# Minibinder design against a Leucobacter DUF306 domain

The binder covers a patch of strands and neighbouring loops on a DUF306 domain-containing protein from Leucobacter. The strands present glycines, small polar side chains and a lysine, while the loops add charged residues and a valine. The binder is a helical protein of 70 residues. All structures and binding effects described here come from computation, and none has been measured in the laboratory.

Target sequence: MIEQADVVGTWFSDEQGKPTLTFDDSGKVSGTDGCNGIGSTYAIDGDRVRIKSFVSTMMGCPGVDDWLRGVREVRLSGDELLVFNSSGDEIGTLQREA

Starting binder: GLSREEKIKKIDEYIEAIRKHREENGPLEKYEHMFNTLVGIWKGNSPDMFDDEQIDFLYDTFREIYEAIQ

In silico complex, binder last:
Amino acid sequence: MIEQADVVGTWFSDEQGKPTLTFDDSGKVSGTDGCNGIGSTYAIDGDRVRIKSFVSTMMGCPGVDDWLRGVREVRLSGDELLVFNSSGDEIGTLQREA
Amino acid sequence: GLSREEKIKKIDEYIEAIRKHREENGPLEKYEHMFNTLVGIWKGNSPDMFDDEQIDFLYDTFREIYEAIQ
Repeated sequence: MIEQADVVGTWFSDEQGKPTLTFDDSGKVSGTDGCNGIGSTYAIDGDRVRIKSFVSTMMGCPGVDDWLRGVREVRLSGDELLVFNSSGDEIGTLQREA
Repeated sequence: GLSREEKIKKIDEYIEAIRKHREENGPLEKYEHMFNTLVGIWKGNSPDMFDDEQIDFLYDTFREIYEAIQ
């Protein structure tokens, strides 16, 4: 079971564009997919964090893989967040910002 | 409740009020990053680019920030 405090904070991937999600303590999540800013709400559901469809800008960034914009669910695994799309596919991982 | 058009107008009003608060009182504490991100998204698109659910999210979020700084 996940507590909200376990996910609150900032998580990122060390790749071009530095995709990032920041979960706040009010059920909001915001960040960047490496190219565009993204924002949504989240809810804790057992061991999963469900993320609703998001708002974003729509710029193009050559060389950036914007995979994080597909996020619909995250789960904690050790010190990482596993990121899943709406189809349930794992699309990437994020690490906690120190 | 408010119409889509009224929510769009309120979003602009909330952003302006929050920016004035930041000017007078310094950075928003826990809201600073989220506020800056969502303002960038809002200003980087025409309101027509958002569906009603997205407008509701933006409206609710800016309203919450505005109310928290009162």

At the outset, Ile41 in the binder's second helix rests on target Gly37, Ile38, Val55 and Ser56. Phe57 in its third helix lies over target Lys28, Gly39, Ser40, Thr41 and Val55. Binder Lys30 and Glu64 form salt bridges with target Asp25 and Lys28, respectively. Each candidate is built from the working design, meaning the best so far, and compared with it. Substitutions always refer to the binder.

Candidate 1. The Gln54→Arg variant is predicted to bind the target about as tightly as the working design. In the third helix, Gln54 hydrogen bonds to the backbone of target Phe54 and leans on target Val55. Arginine does both as well. It too has a flexible chain ending in hydrogen-bond donors, and its charge appears to add nothing here. Gln54 stays.

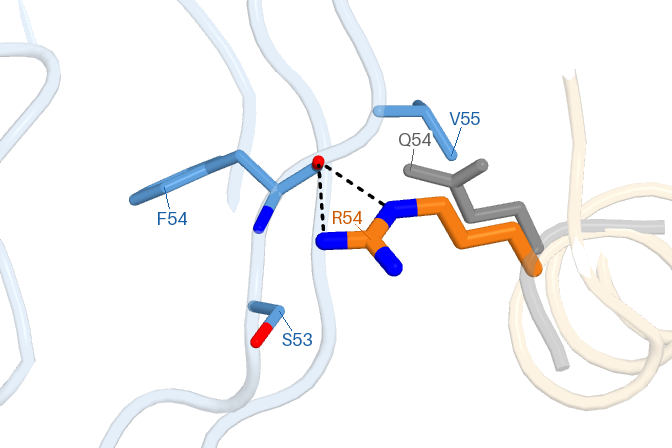
Gln54→Arg beside target Ser53, Phe54 and Val55, with the old side chain in gray, the new one in orange and target residues in blue. Here and below, any dashes link polar atoms that lie close in one sampled model; the text goes by what most predictions agree on, which may be fewer bonds.

Candidate 2. The predicted binding call for Thr37→Ile is a gain. This threonine in the second helix only grazes target Gly31, Gly37 and Ile38, whereas isoleucine settles against target Ser30, Gly31 and Gly37. Glycines leave the strand backbone exposed, and a longer nonpolar side chain probably covers it better. Elsewhere, binder Thr61 gains a hydrogen bond to target Lys28, while binder Phe57 leaves that lysine. Ile37 enters the working design.

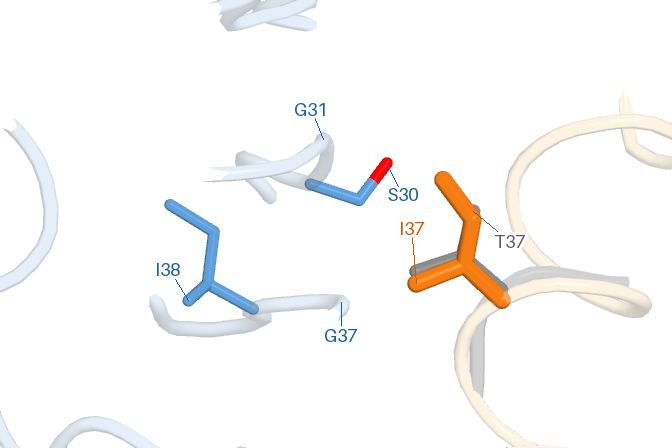
Thr37→Ile with target Ser30, Gly31, Gly37 and Ile38.

Candidate 3. Modelling suggests that, with Ile37→Tyr and Gly44→Ser, the binder loses much of its affinity. No reliable bound arrangement emerges, so the new contacts are unknown. Both positions lie in the second helix. Tyrosine may be too bulky for the place Ile37 occupies over the target's glycines, or serine may crowd target Thr57, which Gly44 just brushes. The effects cannot be separated, and neither substitution is kept.

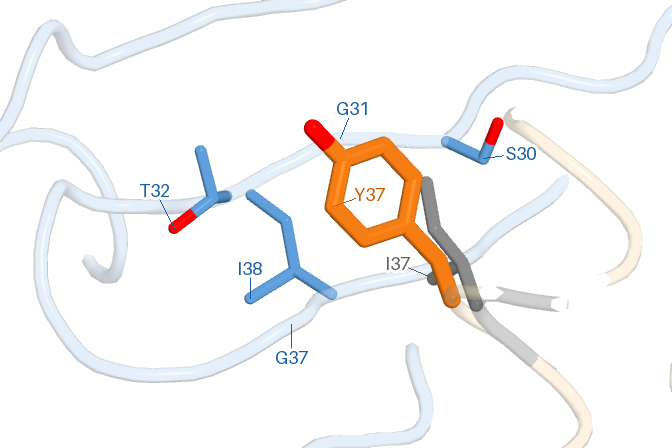
Ile37→Tyr with target Ser30, Gly31, Thr32, Gly37 and Ile38.

Candidate 4. Set against the working design, the Gly40→Arg variant is judged worse in predicted binding. Gly40, in the second helix, makes only glancing contact with target Thr57. Arginine grazes Thr57 and also target Met59, without a firm interaction with either. The contacts do little to explain the loss, though a long cationic side chain with no partner may be a poor match for this edge. Gly40 is retained.

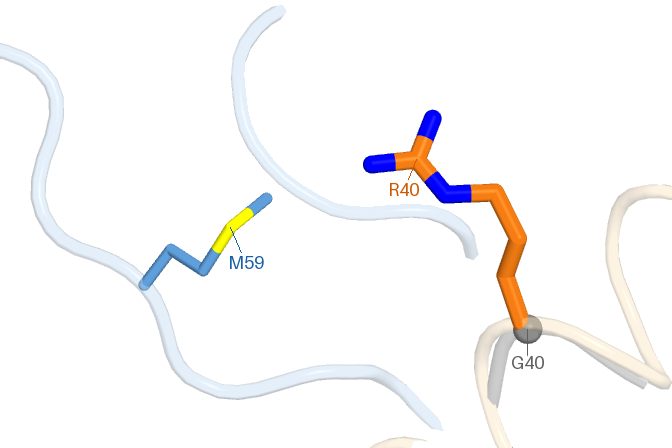
Gly40→Arg near target Met59.

Candidate 5. If Ile41→Ser and Gln54→Ile are introduced, binding is expected to weaken sharply. The binder can no longer be placed on the target with confidence. Serine is small and polar, and is unlikely to replace the packing of Ile41 on target Gly37, Ile38, Val55 and Ser56. Isoleucine at 54 has no side-chain donor for the backbone of target Phe54. Either could contribute, and the pair is dropped.

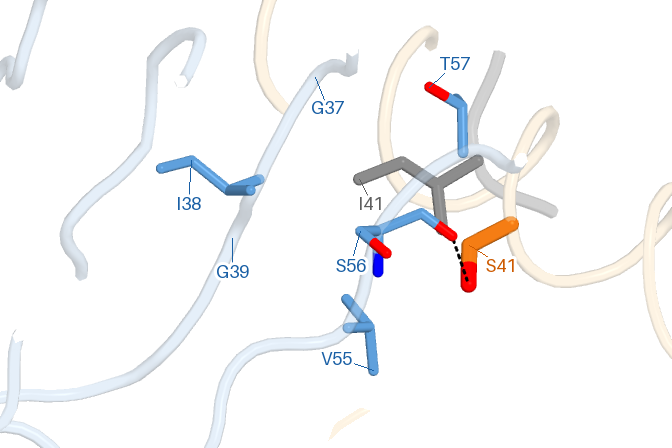
Ile41→Ser with target Gly37, Ile38, Gly39, Val55, Ser56 and Thr57.

Candidate 6. The Thr61→Trp variant is predicted to bind far less tightly than the working design. Thr61, in the third helix, both touches target Lys28 and hydrogen bonds to it. With tryptophan there is no dependable model of the complex. The likely difficulty is fitting a large double ring into a space that suits a small hydroxyl-bearing side chain. Thr61 stays.

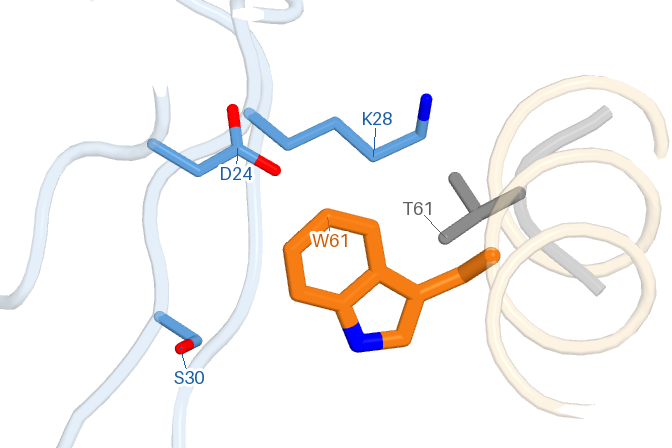
Thr61→Trp with target Asp24, Lys28 and Ser30.

Candidate 7. For Gly40→Asp together with Asn45→Gln, the computed binding call is a gain. Asp40 only skims target Thr57, as glycine does. Gln45, in the loop after the second helix, preserves asparagine's hydrogen bond to the backbone of target Ser56. The differences appear elsewhere: binder Ile41 now reaches target Thr57, Phe57 returns to target Lys28, and Glu64 hydrogen bonds to target Ser26, while Thr61 loses its hydrogen bond to Lys28. The longer amide may let the binder seat itself a little differently, but neither substitution can be credited alone. Both are carried forward.

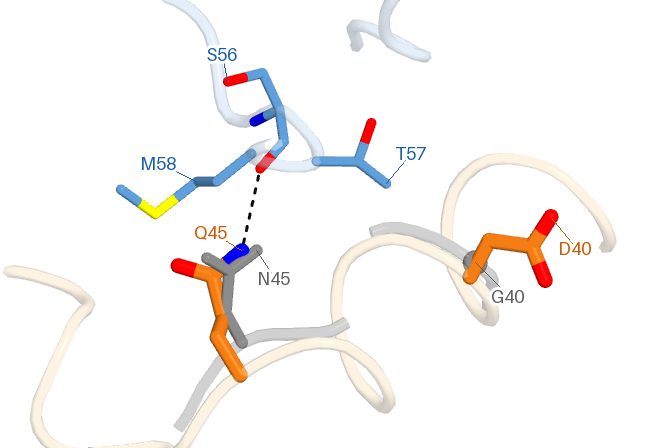
Asn45→Gln and Gly40→Asp with target Ser56, Thr57 and Met58.

Candidate 8. Upon Phe57→Gln, modelling suggests a large loss of affinity. The phenylalanine spans target Lys28, Gly39, Ser40, Thr41 and Val55, and the glutamine variant yields no trustworthy bound structure. A flat aromatic ring suits the open backbone around a glycine, and a flexible polar side chain presumably cannot cover the same area. Phe57 is retained.

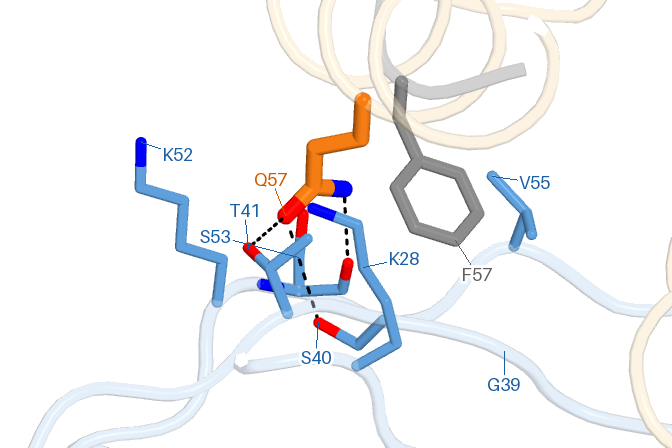
Phe57→Gln with target Lys28, Gly39, Ser40, Thr41, Lys52, Ser53 and Val55.

Candidate 9. Compared with the working design, the variant carrying Ile41→Thr and Met49→Leu is rated far worse in predicted binding. Its position on the target is uncertain. Met49 sits in a binder loop with no lasting target contact, whereas Ile41 packs against target Gly37, Ile38 and Val55 through Thr57. That makes the shorter, more polar threonine the likelier cause, although an effect of Leu49 on the binder's loop cannot be excluded. Neither is adopted.

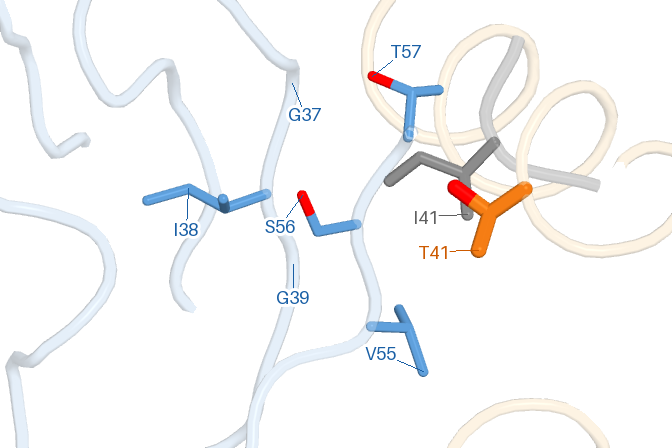
Ile41→Thr with target Gly37, Ile38, Gly39, Val55, Ser56 and Thr57.

Candidate 10. If Gln54→Tyr is introduced, binding is predicted to become much weaker. Tyrosine gives up glutamine's hydrogen bond to the backbone of target Phe54 and its contact with target Val55. It bonds instead to the backbone of target Gly39 and packs against Gly39 and Phe54. Meanwhile, binder Ile41 loses target Val55, Ser56 and Thr57. Since the long but flexible arginine is tolerated here, the rigid ring probably shifts the binder, costing more than its own contacts repay. Gln54 stays.

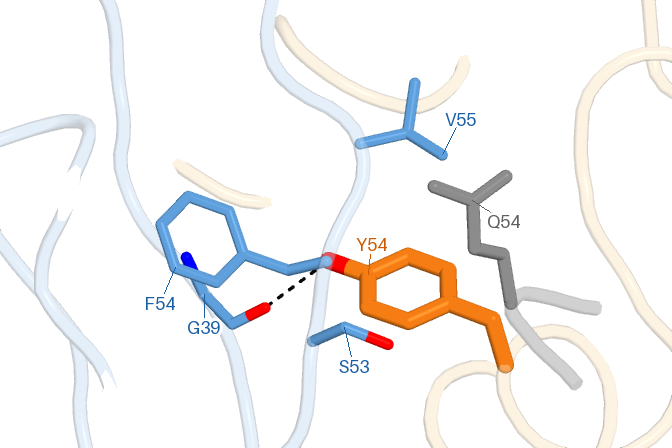
Gln54→Tyr with target Gly39, Ser53, Phe54 and Val55.

Candidate 11. The variant with Glu53→Met and Leu58→Ile is predicted to bind much less tightly than the working design. Both positions are in the third helix. Glu53 lightly touches target Lys52 and Ser53, while methionine finds no stable contact. Ile58 meets target Val55 just as leucine does. Binder Ile41 loses target Gly37, and Glu64 loses its hydrogen bond to target Ser26. Removing an acid near a lysine may matter, as may putting a β-branched residue in the helix. Both are discarded.

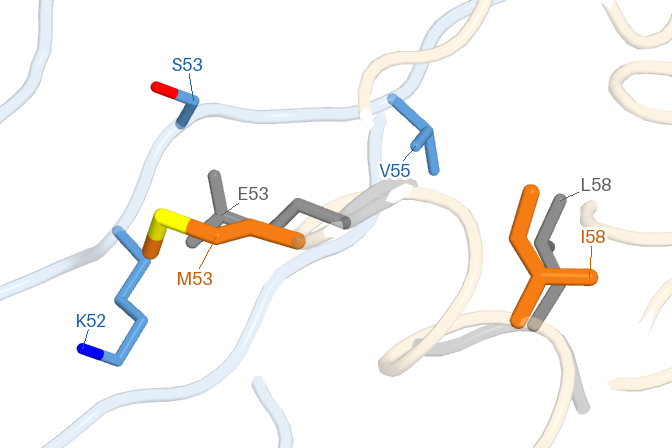
Leu58→Ile and Glu53→Met with target Lys52, Ser53 and Val55.

Candidate 12. The modelled binding call for Ile37→Thr is a large loss. In the working design, Ile37 covers target Gly31 and Gly37, but the restored threonine packs only against Gly37. This agrees with candidate 2 and suggests that the position benefits from isoleucine's reach, its nonpolar character or both. Ile37 remains.

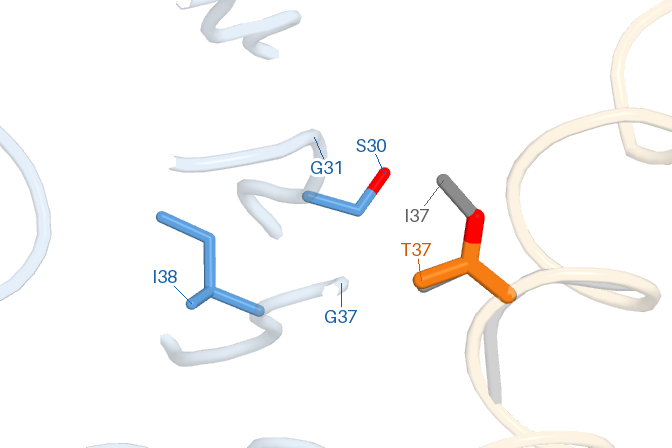
Ile37→Thr with target Ser30, Gly31, Gly37 and Ile38.

Candidate 13. Modelling suggests that the binder gains affinity upon Glu64→Leu. The glutamate, in the third helix, has a salt bridge to target Lys28 and a hydrogen bond to target Ser26. Leucine forfeits both and packs against Lys28, and binder Thr61 recovers its hydrogen bond to that lysine. An exposed salt bridge competes with water and often contributes little, so covering the lysine's hydrocarbon stem while Thr61 meets its tip may be the better arrangement. Leu64 joins the working design.

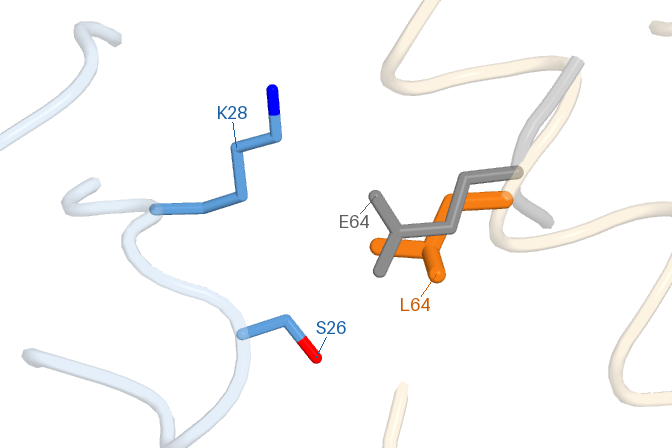
Glu64→Leu with target Ser26 and Lys28.

Candidate 14. Against the working design, the Ile37→Val variant is judged far worse in computed binding. Like threonine, valine keeps the contact with target Gly37 and loses the one with target Gly31. Valine is nonpolar and just one carbon shorter than isoleucine, so hydrophobicity alone seems insufficient: the side chain apparently needs the length to span both glycines. Ile37 is kept.

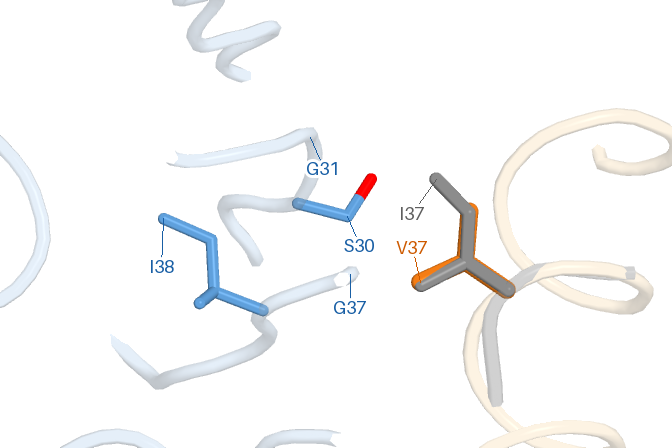
Ile37→Val with target Ser30, Gly31, Gly37 and Ile38.

Candidate 15. If Met34→Ser and Phe57→Asn are introduced, predicted binding falls steeply. No convincing complex is obtained. Met34, in the second helix, rests on target Lys28, and Phe57 at this stage covers target Gly39, Ser40, Thr41 and Val55. Both give way to small polar residues. Candidate 8 suggests that losing the ring could be enough, so the role of Met34 remains open. Neither substitution is retained.

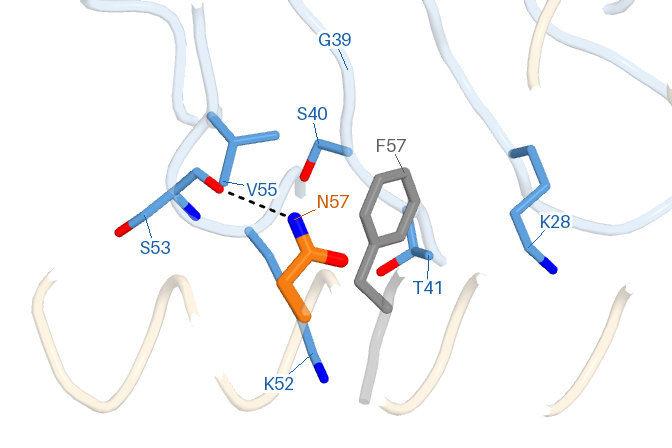
Phe57→Asn with target Lys28, Gly39, Ser40, Thr41, Lys52, Ser53 and Val55.

Candidate 16. The variant with His33→Asn and Leu58→Phe is predicted to bind more tightly than the working design. Position 33, in the second helix, has no persistent target contact before or after. Phe58 rests on target Val55, as leucine does, but offers a broader nonpolar face. Binder Glu53 gains a salt bridge to target Lys52 and Leu64 extends to target Ser26, while Gln54 loses its hydrogen bond to the backbone of target Phe54. The ring is a plausible source of the gain, but it is not tested apart from Asn33. Both are carried forward.

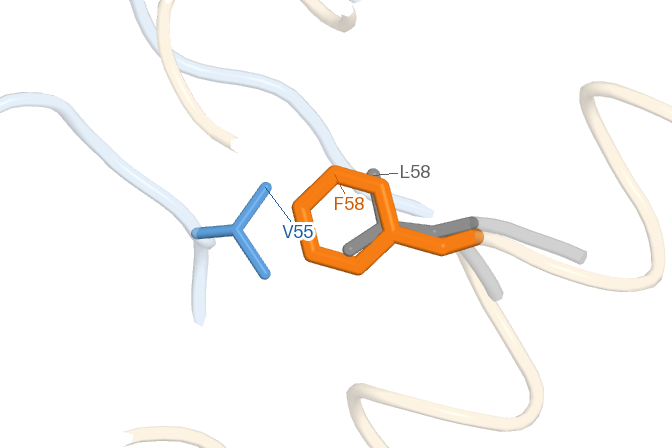
Leu58→Phe beside target Val55.

Candidate 16 is the best design overall. It differs from the start by His33→Asn, Thr37→Ile, Gly40→Asp, Asn45→Gln, Leu58→Phe and Glu64→Leu. Its predicted binding is far better than that of the starting binder, and its interface is modelled with confidence.

Final binder: GLSREEKIKKIDEYIEAIRKHREENGPLEKYENMFNILVDIWKGQSPDMFDDEQIDFFYDTFRLIYEAIQ

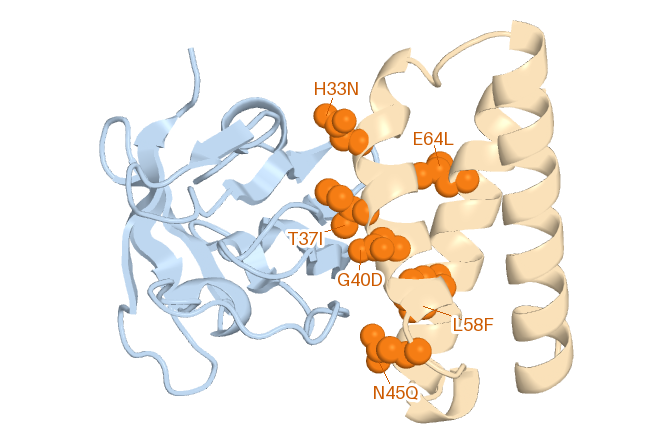
The final complex, with the target in pale blue, the binder in pale orange and the side chains that differ from the start as orange spheres.

The predictions favor well-fitted nonpolar side chains over this target's glycines and around its Val55. Binder position 37 does best with isoleucine, which spans target Gly31 and Gly37. Phe57 supplies an aromatic face over target Gly39, Ser40 and Val55. Ile41 links the strand to the Val55 loop, and both candidates that make it smaller and polar fare badly, though each has a second substitution. Phe58 also meets Val55, with its benefit seen only alongside Asn33.

Around target Lys28, the predictions favor leucine over glutamate at binder position 64 and a small hydrogen-bonding threonine at 61, with Met34 packing nearby. Position 54 accepts flexible glutamine or arginine, and its backbone hydrogen bond appears dispensable. At the rim, the best design pairs binder Gln45 with the backbone of target Ser56, Lys30 with target Asp25 and Glu53 with target Lys52, although none of these contacts is tested alone. The models argue against shorter side chains at 37, polar replacements at 57 and probably 41, bulky rings at 54 and 61, and arginine at 40.